# Nanobody variants against a bacterial DksA/TraR zinc finger protein

The target is a bacterial zinc finger DksA/TraR C4-type domain-containing protein.

Target sequence: MDKKLTKTFIDSQKERLEKDLKKILQQIEDLKKDDPFSDPDHASDNAAVDTDVREQVGHDTIEAQIKDLNRKTNDIKAALGRIEKNKYGHCEKCGKVVPLARLKLIPEAQYCVACEAKLRQ

Starting nanobody, numbered sequentially along its chain: QVQLQESGGGLVQPGGSLRLSCAASLFTLGNTPMSWVRQAPEKGLEWVSTISYFEGDTYYKDSVKGRFTVSRDNAKNTLYLQMNSLKPEDAAQYYCARDDDLDWGGLSPIYLLRGQGTQVTVSS

Backbone model:
Amino acid sequence: MDKKLTKTFIDSQKERLEKDLKKILQQIEDLKKDDPFSDPDHASDNAAVDTDVREQVGHDTIEAQIKDLNRKTNDIKAALGRIEKNKYGHCEKCGKVVPLARLKLIPEAQYCVACEAKLRQ
Amino acid sequence: QVQLQESGGGLVQPGGSLRLSCAASLFTLGNTPMSWVRQAPEKGLEWVSTISYFEGDTYYKDSVKGRFTVSRDNAKNTLYLQMNSLKPEDAAQYYCARDDDLDWGGLSPIYLLRGQGTQVTVSS
């Protein structure tokens, strides 16, 4: 009853987190290649930037997407660290076990639902 | 900050179909769970459907199972809701939400509505 998370489950979550991290890092690299400002014509010091609104909006969109992905990589790395410290699956704020369904949906979840809701207020 | 834009709503007869779209900007939609929620005028937000990230497992409110299908196109960074066999009780303003937390155990879901929504009206 008190042991909701088995070693087998935690090991599978570690493997999933490592896989997800690799995928996300690749997505960050792919987004960098799609950035209008990564074009050699834009990266050249001699290409005075005649950036139109469309190119600036595209760049800003990609920057926002990369920031979000970086936040996710940090959350994943923190979750891997919790596995190493034998603290995975417990809410970082209240210490209660994070529901299994939440961990299956969001393996990197740091908080239980109640604490997450309070932090978002 | 996330920005979502819902579209595809409209007026349909009972039994009809609509396909809703939700375009995401500022984040990569396929890397986070995404949900459809709806709100009728006298009611609060009601969860409709969720799609998980990467693997794309889908979840539905019982009253829409078999009639609604959630999907996404990662290349277009767009979420879809195919609604078939529409009923008057489905009429609502529909929103997509970046929601990492399904309505587990009755706790308040964490829905951040970042779009205007799209209206679905089912005439009797």

All structures and binding outcomes here are computed predictions, not laboratory measurements.

Round 1. Q: The binder's Arg98, in CDR3, forms a salt bridge with Asp68 on a target helix. Does glycine in place of Arg98 disrupt association with the target? A: Yes, predicted association is severely disrupted, and no reliable binding pose emerges. Glycine removes the positive charge that pairs with the aspartate and may also loosen the base of the loop.

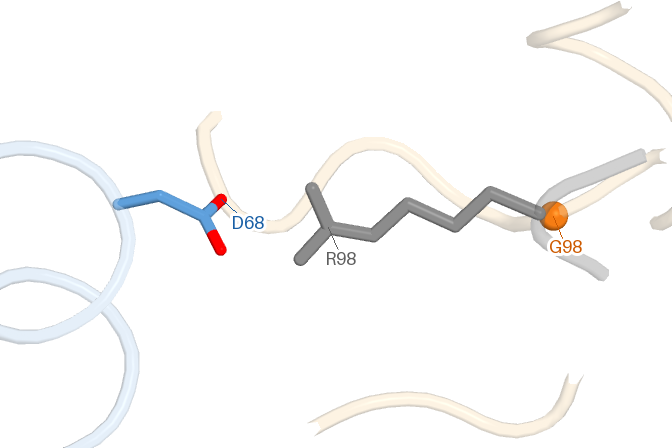
Glycine in place of Arg98, laid onto the earlier pose near target Asp68, with the old side chain gray, the new residue orange and the target blue. Only one of the repeated predictions is pictured each time, with dashes for its possible hydrogen bonds; a bond that most other predictions lack is treated as absent in the text.

Round 2. Q: Phe54, in the binder's CDR2, rests against target Asp20, Lys23 and Ile24. With lysine in place of Phe54, is the variant a stronger binder than the starting design? A: No, it is predicted to be far weaker, and its placement is uncertain. A flat ring probably covers this helical patch better than a flexible, charged chain.

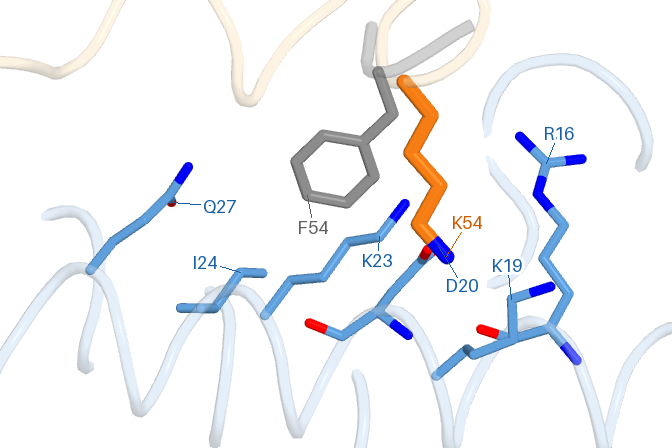
Lysine in place of Phe54, laid onto the earlier pose beside target Asp20, Lys23 and Ile24.

Round 3. Q: The binder's Tyr53, in CDR2, lies against target Pro107 and hydrogen-bonds to Glu108, while its CDR3 residue Leu102 grazes target Leu105. What is the predicted effect of tryptophan in place of Tyr53 with phenylalanine in place of Leu102? A: Decline. The drop is large and leaves no dependable pose. Losing the tyrosine hydroxyl or adding bulk could be responsible, but the two changes cannot be separated.

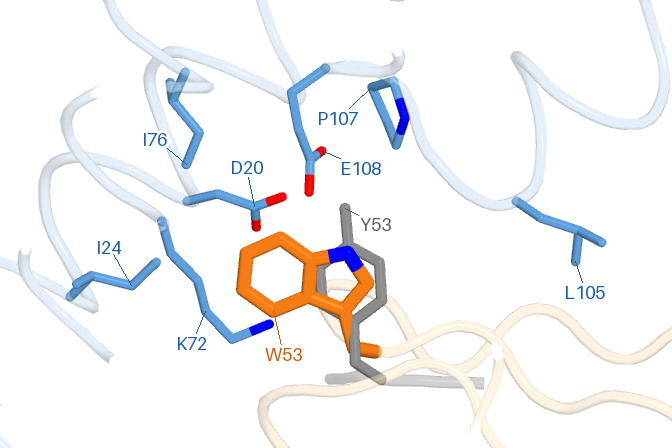
Tryptophan in place of Tyr53, near target Lys72, Pro107 and Glu108.

Round 4. Q: The binder's Asp103, in CDR3, has no lasting contact with the target. With tyrosine in place of Asp103, would the binder lose grip? A: No, its predicted grip would tighten. The tyrosine settles against target Val113, probably covering a nonpolar surface that suits aspartate poorly. This variant becomes the best design so far.

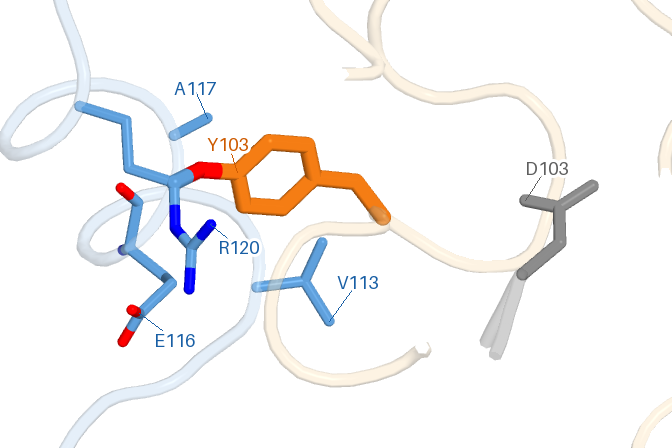
Tyrosine in place of Asp103 near target Val113 and Ala117, with the old binder laid onto the new pose.

Round 5. Q: The binder's Asn31, in CDR1, hydrogen-bonds to target Gln27, touches Leu69 and shares a backbone hydrogen bond with Lys72. Its Phe54 covers target Asp20, Lys23 and Ile24. Does serine in place of Asn31, with aspartate in place of Phe54, make a poorer binder than the best design so far? A: Yes, a far poorer one in the prediction, with no settled pose. Both changes shrink side chains that meet the target, so lost packing is plausible, though each one's share is unclear.

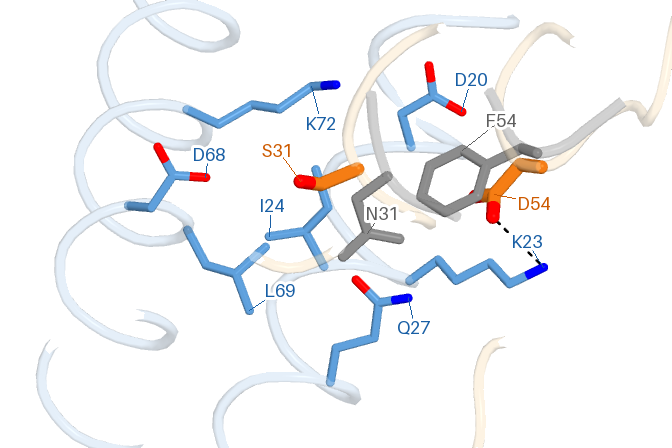
Serine in place of Asn31 and aspartate in place of Phe54, near target Asp20, Ile24, Gln27 and Leu69.

Round 6. Q: The binder's Thr32, in CDR1, only brushes target Lys72. Does proline in place of Thr32 disrupt association? A: Yes, modelled association is weakened. Proline brushes the same lysine, while binder Ser25 gains a backbone hydrogen bond to target Gln65 and binder Thr28 leans on that glutamine. These contacts do not explain the loss; proline may constrain the loop unfavorably.

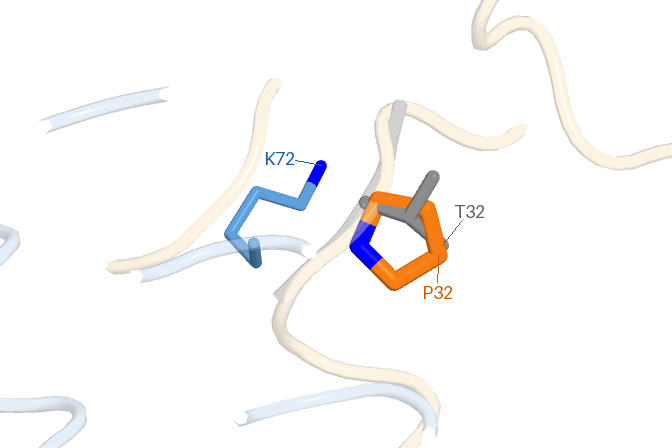
Proline in place of Thr32, beside target Lys72.

Round 7. Q: Binder Tyr53 meets target Pro107 and Glu108, and binder Phe54 meets target Asp20, Lys23 and Ile24. Does phenylalanine in place of Tyr53, with proline in place of Phe54, make a stronger binder than the best design so far? A: No, computed binding is much weaker, and the pose is unresolved. One change removes a hydrogen-bonding hydroxyl, and the other removes an aromatic ring and restricts the backbone. Either could hurt.

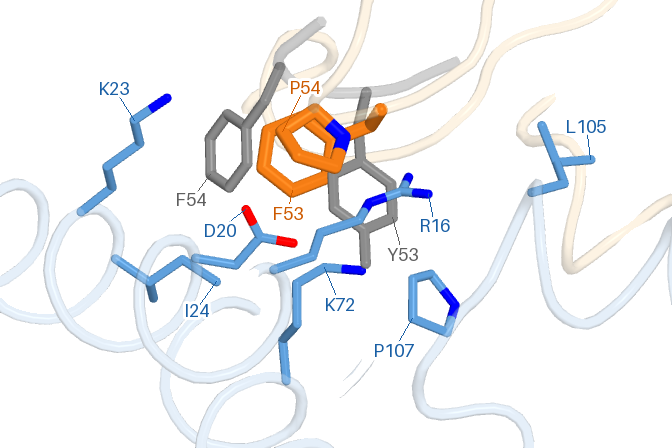
Phenylalanine in place of Tyr53 and proline in place of Phe54, laid onto the earlier pose near target Asp20, Ile24 and Pro107.

Round 8. Q: Binder Asn31 contacts target Gln27, Leu69 and Lys72, and binder Phe54 lies on the target helix around Ile24. What verdict describes the predicted effect of aspartate in place of Asn31 with leucine in place of Phe54? A: Decline. It is steep, and no trustworthy pose remains. A charge beside target Leu69 may be costly, as may trading the ring for a smaller branched chain.

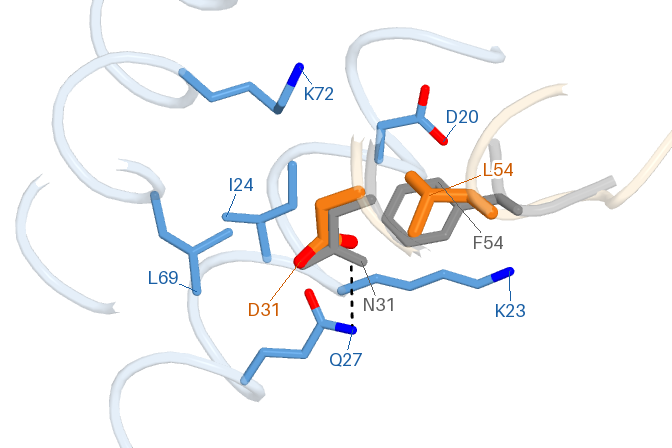
Aspartate in place of Asn31 and leucine in place of Phe54, near target Ile24, Gln27, Leu69 and Lys72.

Round 9. Q: The binder's Pro33, in CDR1, touches target Leu105, and its Ile110, in CDR3, touches target Ala117. With valine in place of Pro33 and aspartate in place of Ile110, would it lose grip? A: No, its grip is expected to tighten. Valine keeps the leucine contact, while aspartate finds no steady partner. Binder Thr28 now meets target Gln65, but binder Tyr53 and Tyr103 leave target Pro107 and Val113, respectively. The contacts do not clearly explain the gain, and neither change can be credited alone. Both are carried forward.

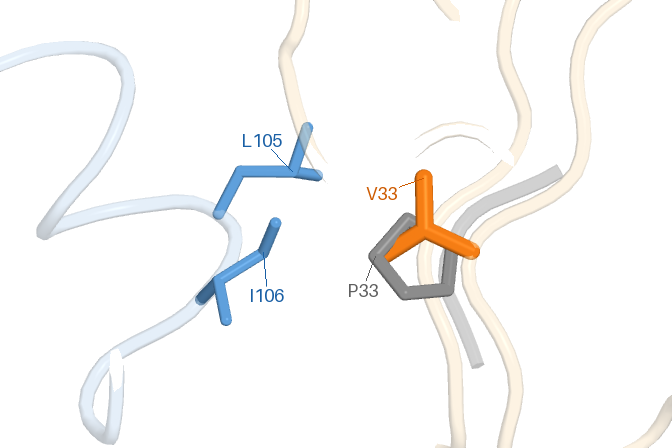
Valine in place of Pro33, beside target Leu105 and Ile106.

Round 10. Q: The binder's Thr28, in CDR1, sits against target Gln65. Does leucine in place of Thr28 make a poorer binder than the best design so far? A: No, it is predicted to be a better binder. Leucine reaches target Leu69, and binder Val33 gains contact with target Ile106. The longer, nonpolar side chain probably suits its hydrophobic neighbor better than threonine does. The change is kept.

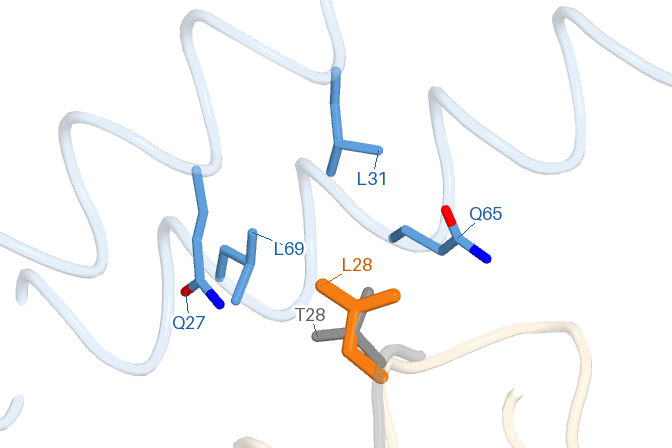
Leucine in place of Thr28, among target Gln27, Leu31, Gln65 and Leu69.

Round 11. Q: The binder's Phe27, in CDR1, rests on target Asp68. Its Tyr53 now lies against target Lys72 and Glu108, hydrogen-bonding to the latter. Does lysine in place of Phe27, with leucine in place of Tyr53, disrupt association? A: Yes, predicted association is badly disrupted, with no convincing pose. Lysine could in principle pair with the aspartate, but losing two rings and a hydroxyl apparently outweighs any such benefit.

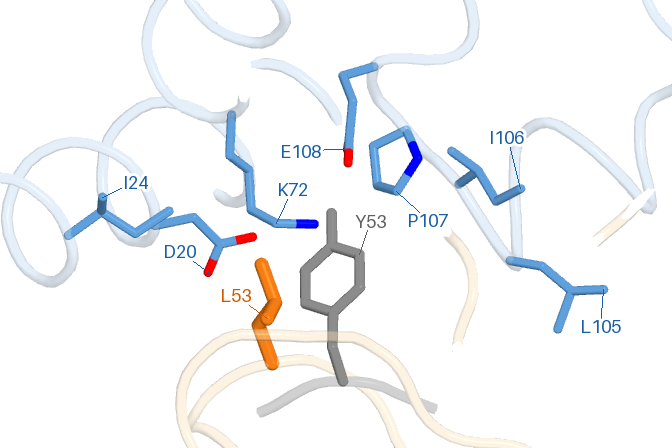
Leucine in place of Tyr53, near target Lys72, Pro107 and Glu108.

Round 12. Q: Binder Tyr53 engages target Lys72 and Glu108, while binder Trp104, in CDR3, just skims target Arg102. Does arginine in place of Tyr53, with phenylalanine in place of Trp104, make a stronger binder than the best design so far? A: No, it is modelled as far weaker and cannot be placed reliably. Arginine may sit poorly beside the target's lysine despite the nearby glutamate, though this round alone cannot separate the changes.

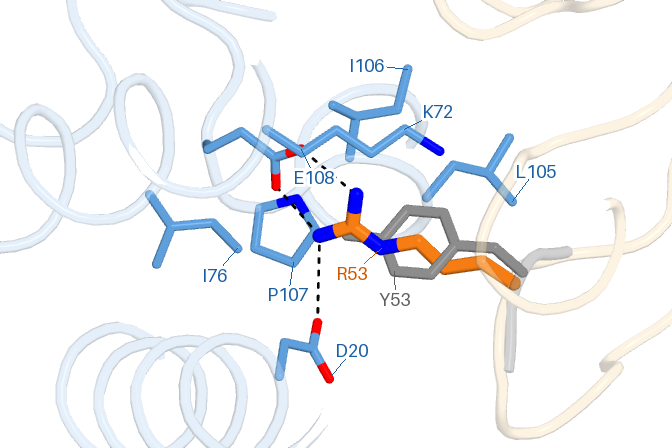
Arginine in place of Tyr53, near target Asp20, Lys72 and Glu108.

Round 13. Q: Binder Asn31 still hydrogen-bonds to target Gln27 and contacts Leu69 and Lys72. What is the predicted effect on binding of phenylalanine in place of Asn31? A: None. The ring lies against target Ile24, Gln27 and Leu69, and the backbone hydrogen bond to Lys72 survives. Binder Leu28 shifts from target Leu69 to Gln27. Added packing may roughly offset the lost side-chain hydrogen bond. The best design so far keeps asparagine.

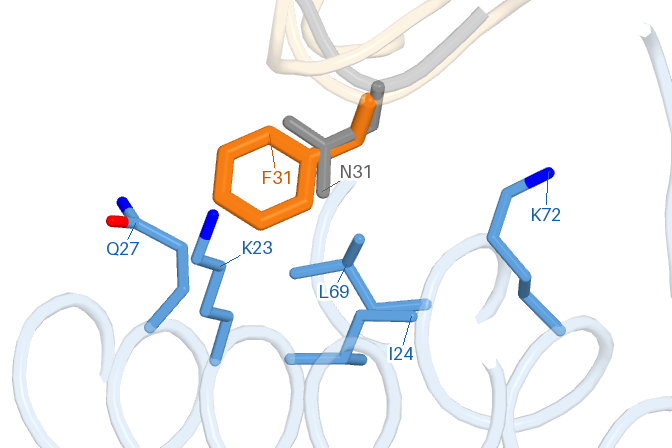
Phenylalanine in place of Asn31, among target Ile24, Gln27, Leu69 and Lys72.

Round 14. Q: Binder Leu28 touches target Leu69, and binder Phe54 spans target Asp20, Lys23 and Ile24. With phenylalanine in place of Leu28 and leucine in place of Phe54, would the binder lose grip? A: Yes, its predicted grip would loosen. The new ring reaches target Leu31, Gln65 and Leu69, and binder Asn31 adds packing against target Lys72, but binder Leu54 retains only target Asp20. That thinner coverage is a plausible cause, although the change at position 28 may contribute.

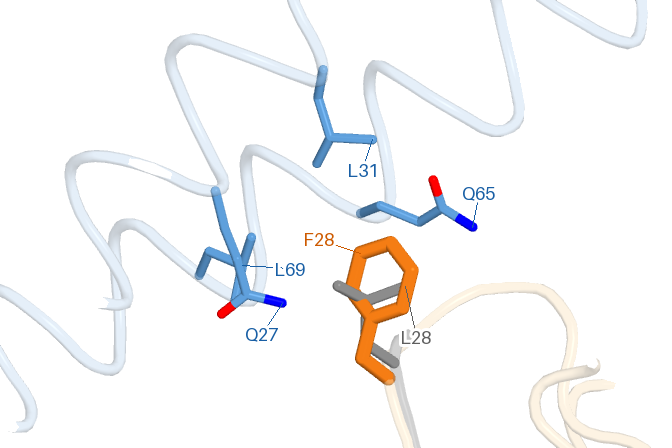
Phenylalanine in place of Leu28, among target Gln27, Leu31, Gln65 and Leu69.

Round 15. Q: Binder Phe54 remains against target Asp20, Lys23 and Ile24. Does aspartate in place of Phe54, on its own, make a poorer binder than the best design so far? A: Yes, it is predicted to be poorer. Aspartate trades that packing for a salt bridge with target Arg16. Binder Asn31 gains packing against target Lys72, but binder Leu28, Val33 and Tyr53 lose target Leu69, Ile106 and Lys72, respectively. The charge pair seemingly cannot replace the ring's fit on the helix.

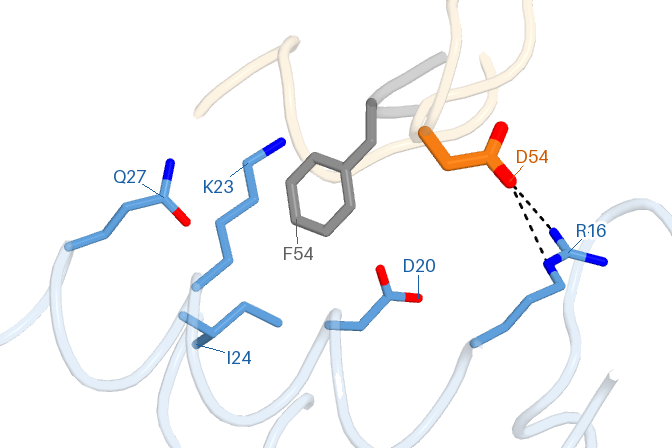
Aspartate in place of Phe54, near target Arg16, Asp20, Lys23 and Ile24.

Round 16. Q: Binder Trp104 makes only glancing contact with target Arg102. Does phenylalanine in place of Trp104, on its own, disrupt association? A: No, predicted association is essentially unaffected, and tryptophan stays. Phenylalanine meets target Leu105 while binder Val33 loses target Ile106, perhaps an even trade. This points to arginine at binder position 53 as the main cause of the loss in round 12.

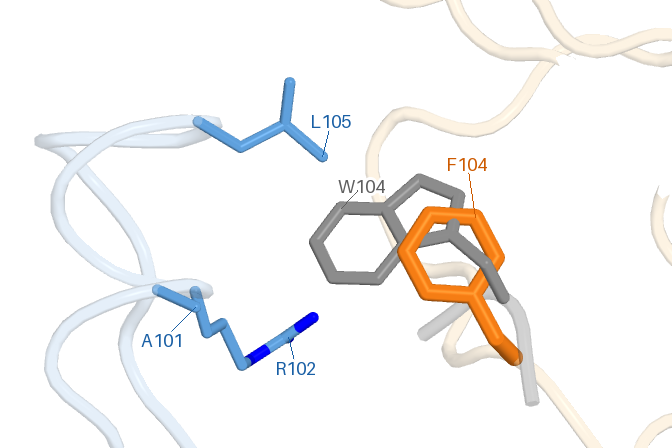
Phenylalanine in place of Trp104, beside target Ala101, Arg102 and Leu105.

The best design overall comes from round 10. It carries Leu28, Val33, Tyr103 and Asp110 and is predicted to bind far better than the start, with a confidently modelled interface.

Final sequence: QVQLQESGGGLVQPGGSLRLSCAASLFLLGNTVMSWVRQAPEKGLEWVSTISYFEGDTYYKDSVKGRFTVSRDNAKNTLYLQMNSLKPEDAAQYYCARDDDLYWGGLSPDYLLRGQGTQVTVSS

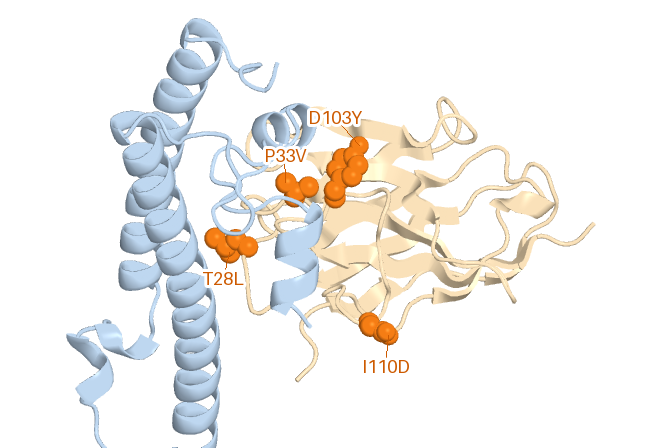
The whole final complex, with the target pale blue, the binder pale orange and the side chains that differ from the start as orange spheres.

The predictions favor a binder with arginine at 98 to pair with target Asp68, phenylalanine at 54 to cover target Asp20, Lys23 and Ile24, and tyrosine at 53 to lie against target Lys72 and hydrogen-bond to Glu108. The evidence for Tyr53 comes from paired changes, as does the thinner case for binder Phe27.

They also favor added packing on nonpolar target residues, with binder Leu28 on target Leu69 and binder Tyr103 on target Val113. Binder Val33, on target Leu105 and Ile106, is supported only together with binder Asp110. Binder Tyr111 meets target Ala117, Arg120 and Gln121 but is never varied. Binder position 31 accepts asparagine or phenylalanine, and 104 accepts tryptophan or phenylalanine.

In the binder, the predictions argue against glycine at 98, proline at 32, arginine at 53 and a charge of either sign at 54, even one that gains a salt bridge.